Biochemist: The target is a RidA family protein from Dermacoccaceae, possibly just one domain of it. Its sequence is: MKATISWWDLADTGQTIDSLRRQLEHDGVTEWSKVSGLRVKIWISDPTTDRWGAVMLWDDYADQADTPPNRAAQLIGSPATMRFTADVELIVEGPGEKGLS

The starting binder is a nanobody, numbered sequentially along its chain: QVQLQESGGGLVQAGGSLRLSCAASEHDSSIQVVGWFRQAPGKEREFVAAIDWIEGPTYYADSVKGRFTISRDNAKRTQYLQMSSLKPEDTAVYYCAASRLFLASVPLAKYDYWGQGTQVTVSS

Co-folded model of the target and the binder:
């Protein structure tokens, strides 16, 4: 299993976290749920550093180049500021989603 | 572990063209960028070109812009360097390289995986 982390620095791009969030809500996340070998995609942002990005988990057989067009890349007009992939050694699911305590 | 193999090197006359190929020995979904470096005798290895393996954008050293084109074939897991208008100054060993890290604004000085190199010789 692989983990990919990516982000854009939004300064001077003409895009904001709010504009990208609205596009995400409008342009649908459903195409990502159909990607072969994708286990999860998590969209992330940091208003302190003005960044937009994602964390993805992949099966080893997955072809990361064979995915839907990245809407953030299209809207911003550039590739990610940073993208890297590493091996996943272990996943542990904590109790966080199982209770209201 | 990814192993890279270059092919397509050789002897060519100035003004000529040559196409280098680089194939990965196996699929590695962690690769984010692939590129080419070259080293002439008595000189440091220098960056030539790179392609964002995921998104597709290409990057070139100033000395080769307009003459060299990097491309990829995802189905074959192969990248190509098309060299045109070759000059004697392009004579070097050309190395294919790949990295798990892509940075848009700064070409990486160090890549994770390297090929063995292929000789390109441009005669006057």

Where does it sit?

Structural biologist: Along the target's strand from Thr81 to Asp87, reaching the loop from Asp59 to Ala65. The nanobody's CDR3 pairs with that strand through backbone hydrogen bonds, CDR1 meets the loop, and CDR2 residues Asp52 and Glu55 form salt bridges with target Arg83. All structures and outcomes here come from a structural model, so they are plausible predictions that no measurement has verified.

Biochemist: Each design is made from the best so far, the baseline, and compared with it. What does S30W do to binding?

Structural biologist: Nothing notable; predicted binding holds steady. Ser30 in CDR1 rests against target Lys2 and Thr85. Tryptophan also reaches target Thr4, Trp58, Ala62 and Gln64, but binder His27 loses its hydrogen bond to the target's Ala62 backbone. The gain and loss may cancel, and we keep serine.

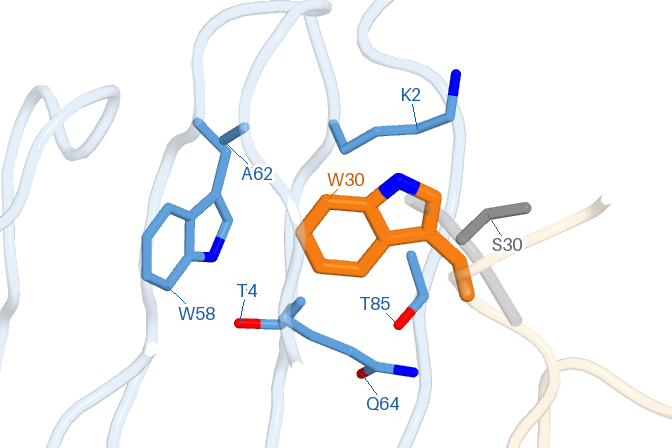
S30W, with the old side chain gray, the new one orange, and target residues, including Lys2, Trp58, Gln64 and Thr85, blue. Throughout, dashed lines are the polar contacts of just the one model drawn; some don't hold up in repeat predictions, and the text doesn't count them.

Biochemist: Does I54S improve on the baseline?

Structural biologist: No, predicted binding declines sharply. Ile54 in CDR2 lies against target Gln64 and Arg83, and with serine the model finds no reliable placement for the nanobody. A small, polar side chain probably cannot cover the hydrocarbon stems of those residues.

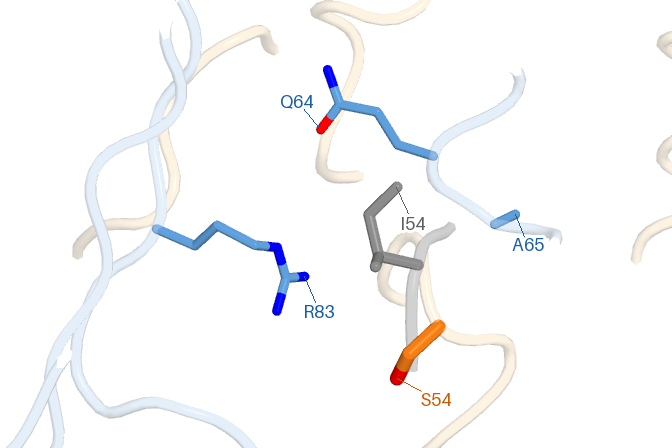
I54S laid onto the earlier design's pose, near target Gln64, Ala65 and Arg83.

Biochemist: Should Q32L bind worse than the baseline?

Structural biologist: Yes, it is expected to be far worse. Gln32 in CDR1 hydrogen-bonds to target Gln64, Arg83 and Thr85, linking the loop and the strand. Leucine has similar bulk but no polar groups, which may be why this design has no dependable pose.

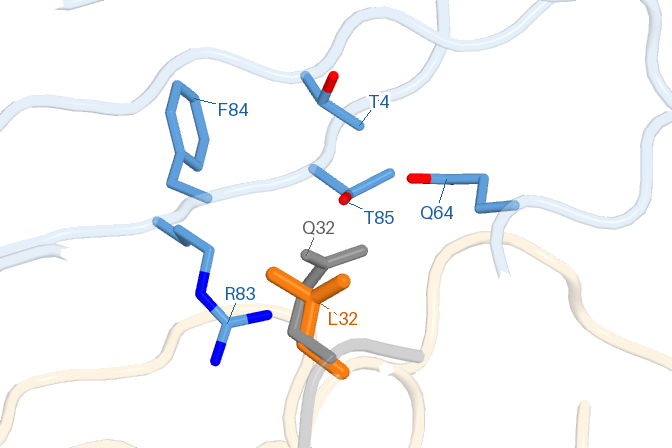
Q32L beside target Gln64, Arg83 and Thr85.

Biochemist: Would A104P be a step backward?

Structural biologist: Yes, a large one in the predictions. Ala104 in CDR3 sits against target Thr81, and their backbones share a hydrogen bond. Proline lacks an amide hydrogen and restricts the backbone, so it probably spoils the strand pairing. The model cannot settle on a complex.

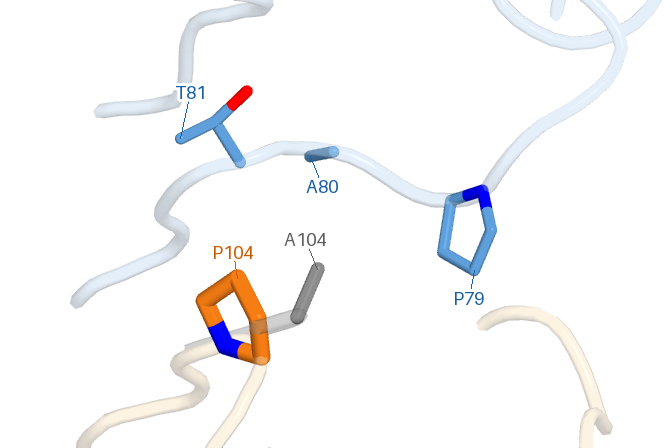
A104P beside target Pro79, Ala80 and Thr81.

Biochemist: Do Q32P and L103N together weaken or strengthen the association?

Structural biologist: They greatly weaken the modelled association, leaving the pose uncertain. Proline removes the amide side chain of binder Gln32, while asparagine puts a polar group where Leu103 in CDR3 covers the target's hydrophobic Met82. Either swap could be responsible.

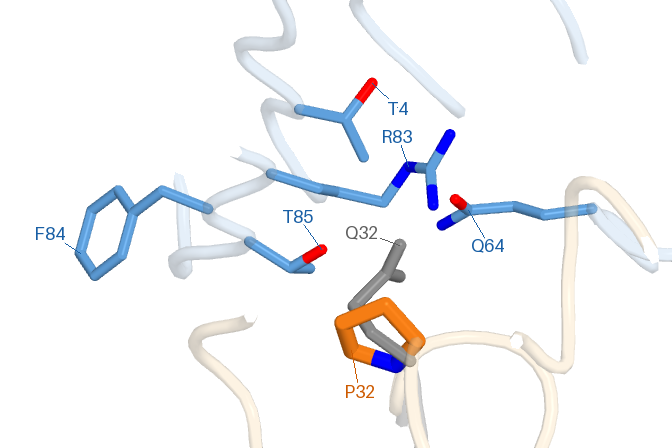
Q32P, from the paired design, near target Gln64, Arg83 and Thr85.

Biochemist: What happens to binding with S29D?

Structural biologist: It is predicted to weaken severely. Ser29 in CDR1 hydrogen-bonds through its backbone to target Gln64, beside the target's acidic Asp59, Asp60 and Asp63. No convincing pose emerges with aspartate, and charge repulsion is a reasonable suspect.

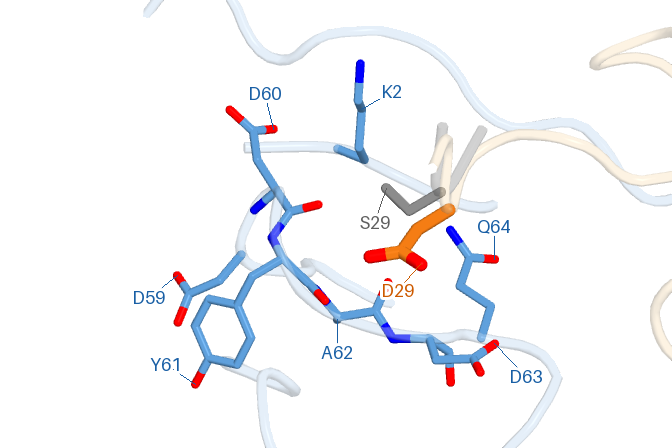
S29D laid onto the earlier design's pose, near target Asp59, Asp60, Asp63 and Gln64.

Biochemist: Is R100T any better than the baseline?

Structural biologist: No, computed binding declines, though less drastically, and the placement is unreliable. Arg100 in CDR3 pairs its backbone with target Thr85 and forms a salt bridge with target Asp87, despite the positive Lys2 nearby. Threonine would remove both the repulsion and the salt bridge, so the bridge seems to matter more.

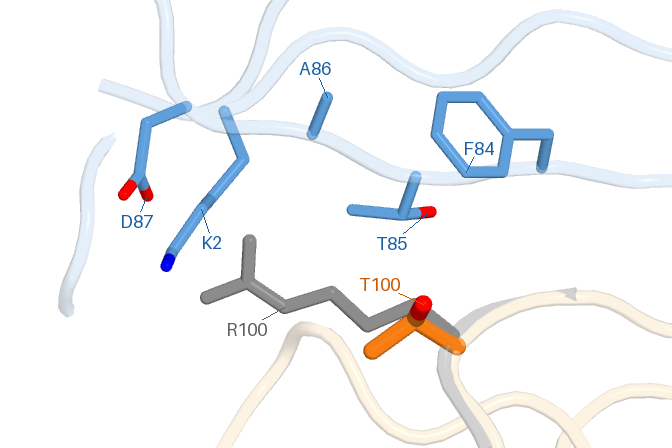
R100T near target Lys2, Thr85 and Asp87.

Biochemist: Should we expect worse binding from I54K with L101W?

Structural biologist: Yes, far worse by the model, with no trustworthy pose. Lysine brings a positive charge to where binder Ile54 meets target Arg83. Tryptophan may crowd the spot where Leu101 in CDR3 nestles against target Met82 and Phe84. This design cannot separate the two effects.

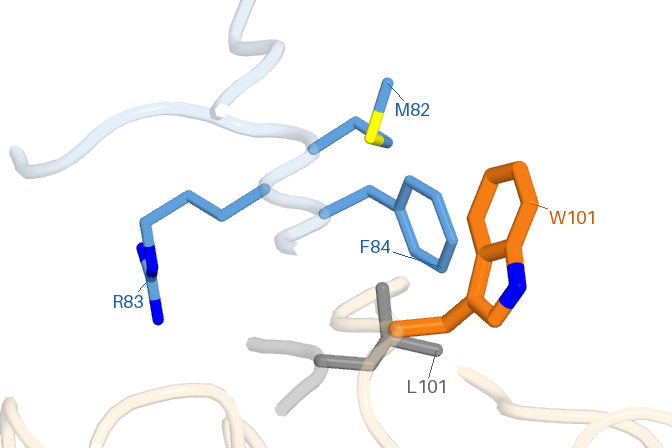
L101W, from the paired design, beside target Met82, Arg83 and Phe84.

Biochemist: Would P57Y set the binder back?

Structural biologist: No, it is a predicted step forward. Pro57 in CDR2 contacts only target Pro79, whereas tyrosine lies against both Ser78 and Pro79. Aromatic rings stack well on proline, and the broader contact plausibly explains the gain. This design becomes the baseline.

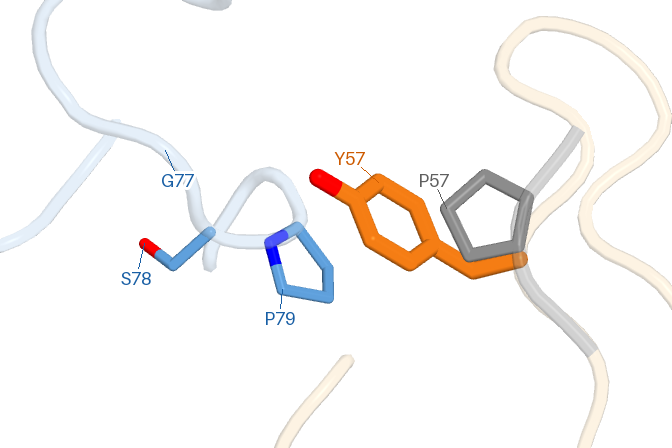
P57Y beside target Gly77, Ser78 and Pro79.

Biochemist: Does Y59T with L103F loosen or tighten the association?

Structural biologist: It loosens it greatly in the model, and no clear pose remains. Tyr59 in CDR2 only grazes target Pro79, while binder Leu103 sits on target Met82. A rigid phenyl ring may fit that methionine poorly, or losing the tyrosine may unsettle CDR2. Neither swap is isolated.

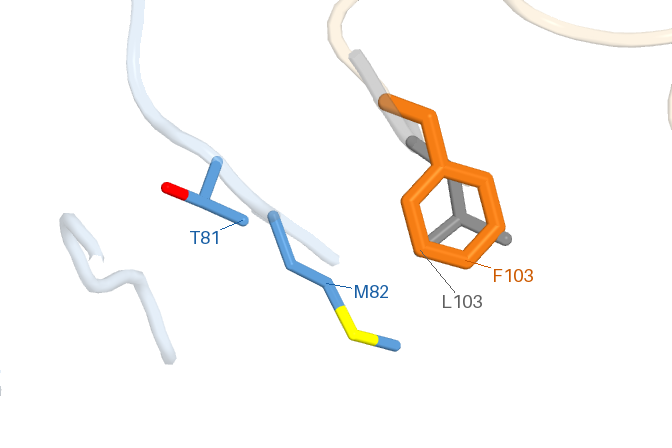
L103F, from the paired design, beside target Thr81 and Met82.

Biochemist: What do S29N and S30G together do to binding?

Structural biologist: They strengthen predicted binding. In this baseline, binder Ser29 hydrogen-bonds to target Gln64 and the Asp60 backbone. Asn29 keeps the Gln64 bond, rests against Asp60, and adds hydrogen bonds to target Lys2 and the backbones of Asp59 and Ala62. Gly30 only brushes the target's Lys2 and Thr85, where serine made fuller contact. Binder Arg100 now leans on Thr85, while binder His27 loses its contacts with target Tyr61 and Ala62.

A neutral amide can donate and accept hydrogen bonds without being repelled by the acidic loop, and glycine may help it into position. The credit belongs to the pair, and both swaps join the baseline.

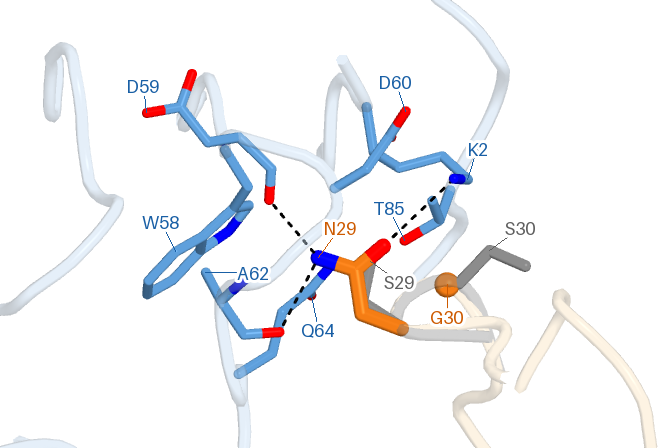
S29N and S30G among target Lys2, Asp59, Asp60, Ala62, Gln64 and Thr85.

Biochemist: Does I54T with L101W improve binding?

Structural biologist: No, it falls steeply in the prediction. Binder Ile54 here lies against target Gln64, Ala65 and Arg83. Threonine keeps the Gln64 contact and hydrogen-bonds to Arg83, but gives up the packing against Ala65 and Arg83. Binder Trp101 meets target Met82 and Phe84, as leucine does, and binder Asn29 loses its bond to target Lys2. Reduced hydrophobic cover would echo I54S, but tryptophan could share the blame.

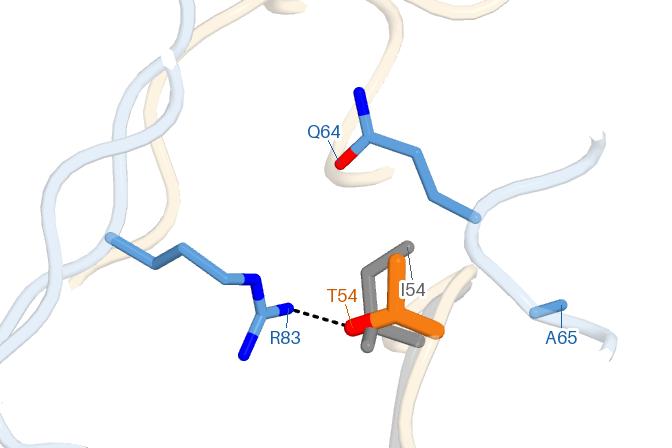
I54T, from the paired design, beside target Gln64, Ala65 and Arg83.

Biochemist: Should S105A bind less well than the baseline?

Structural biologist: No, it is expected to bind about the same. Neither serine nor alanine at this CDR3 position makes lasting contact with the target, so the hydroxyl appears dispensable. The baseline keeps serine.

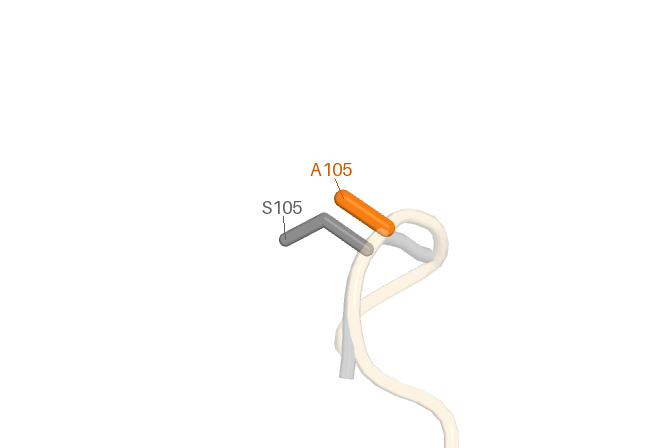
S105A, with no target residue close enough to be drawn.

Biochemist: Is I54Y a step backward?

Structural biologist: Yes, modelled binding worsens greatly. Tyrosine retains only Gln64 of isoleucine's target partners, losing Ala65 and Arg83. Binder Gln32 also loses its hydrogen bond to target Gln64 and its packing against Thr85. New hydrogen bonds, from binder His27 to target Ala62 and from the Gly30 backbone to target Thr85, do not compensate. With smaller and larger replacements both faring poorly, this spot seems to need isoleucine's compact, nonpolar shape.

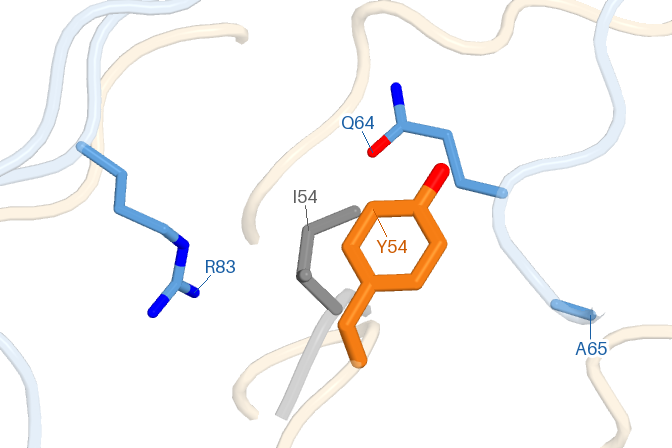
I54Y beside target Gln64, Ala65 and Arg83.

Biochemist: Does H27R weaken or strengthen the association?

Structural biologist: Neither, according to the model. His27 in CDR1 now just skims target Asp60, Tyr61 and Ala62. Arginine might seem suited to that acidic loop, but it finds no consistent partner. Binder Gln32 stops packing against target Thr85, at no evident cost. Histidine stays.

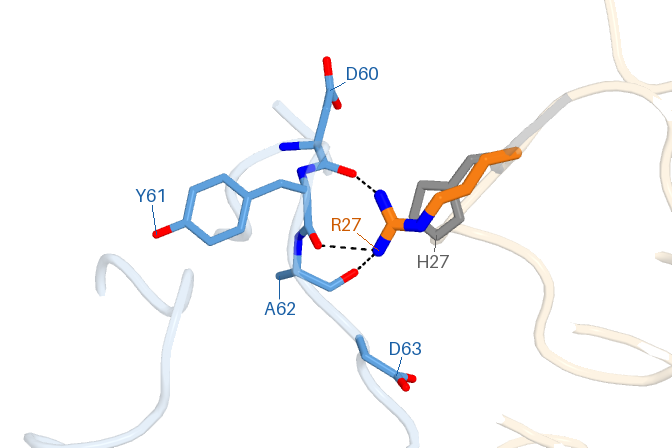
H27R near target Asp60, Tyr61, Ala62 and Asp63.

Biochemist: What is the effect of G30L on binding?

Structural biologist: A large predicted weakening. Leucine presses against target Lys2 and Thr85, which glycine hardly reaches. However, binder Asn29 loses its Lys2 hydrogen bond and Asp60 contact, and binder Gln32 loses its bond to target Gln64. Tryptophan is tolerated here beside Ser29, so size alone is no explanation. More likely, the arrangement around Asn29 relies on glycine's flexibility or the room it leaves.

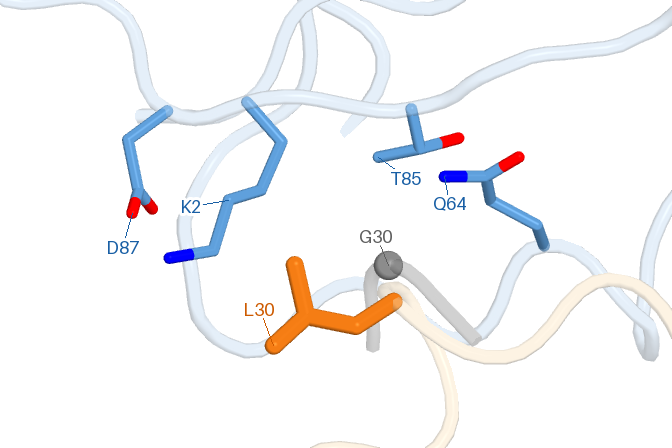
G30L near target Lys2, Gln64, Thr85 and Asp87.

Biochemist: Does Y111V bind better than the baseline?

Structural biologist: Yes, predicted binding improves, and the swap is kept. Neither tyrosine nor valine at this CDR3 position has a stable target contact. The binder's Gly30 gains a backbone hydrogen bond to target Thr85, but Gln32 and Arg100 stop packing against that threonine, and binder Leu101 loses target Met82. These contacts do not clearly explain the gain; CDR3 may be settling differently.

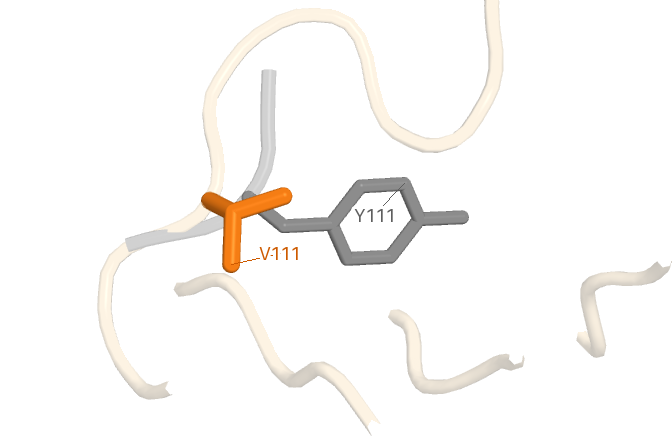
Y111V, with no target residue near enough to be shown.

Biochemist: Which design is best overall?

Structural biologist: The one carrying S29N, S30G, P57Y and Y111V. It is predicted to bind far better than the start, with a confidently modelled interface. Its sequence is: QVQLQESGGGLVQAGGSLRLSCAASEHDNGIQVVGWFRQAPGKEREFVAAIDWIEGYTYYADSVKGRFTISRDNAKRTQYLQMSSLKPEDTAVYYCAASRLFLASVPLAKVDYWGQGTQVTVSS

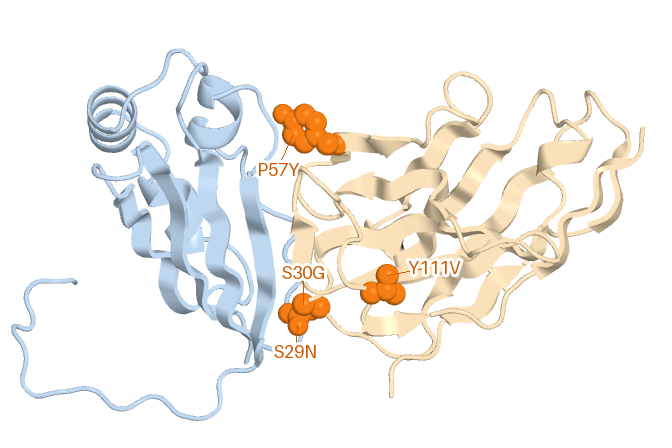
The whole final complex, with the target pale blue, the binder pale orange, and side chains that differ from the start as orange spheres.

Biochemist: So what does this target want from a binder?

Structural biologist: The predictions favor a CDR3 whose backbone, at Arg100, Phe102 and Ala104, pairs with target Thr85, Arg83 and Thr81. A positive side chain at binder position 100 suits target Asp87. Leucines at 101 and 103 cover target Phe84 and Met82, although their replacements appear only in paired swaps.

In CDR1, they favor neutral amides: Asn29, accompanied by Gly30, for the target's acidic loop and Lys2, and Gln32 between target Gln64 and Thr85. In CDR2, Asp52 meets the charge of target Arg83, the compact, hydrophobic Ile54 fits against Gln64, Ala65 and Arg83, and an aromatic ring at 57 covers Ser78 and Pro79. Away from the contacts, valine is preferred to tyrosine at binder position 111.

The predictions argue against proline in the paired strand, a negative charge at binder position 29, leucine at 30 beside Asn29, and replacing Gln32 or Ile54. Touching more of the target is not enough, especially when it costs neighboring hydrogen bonds.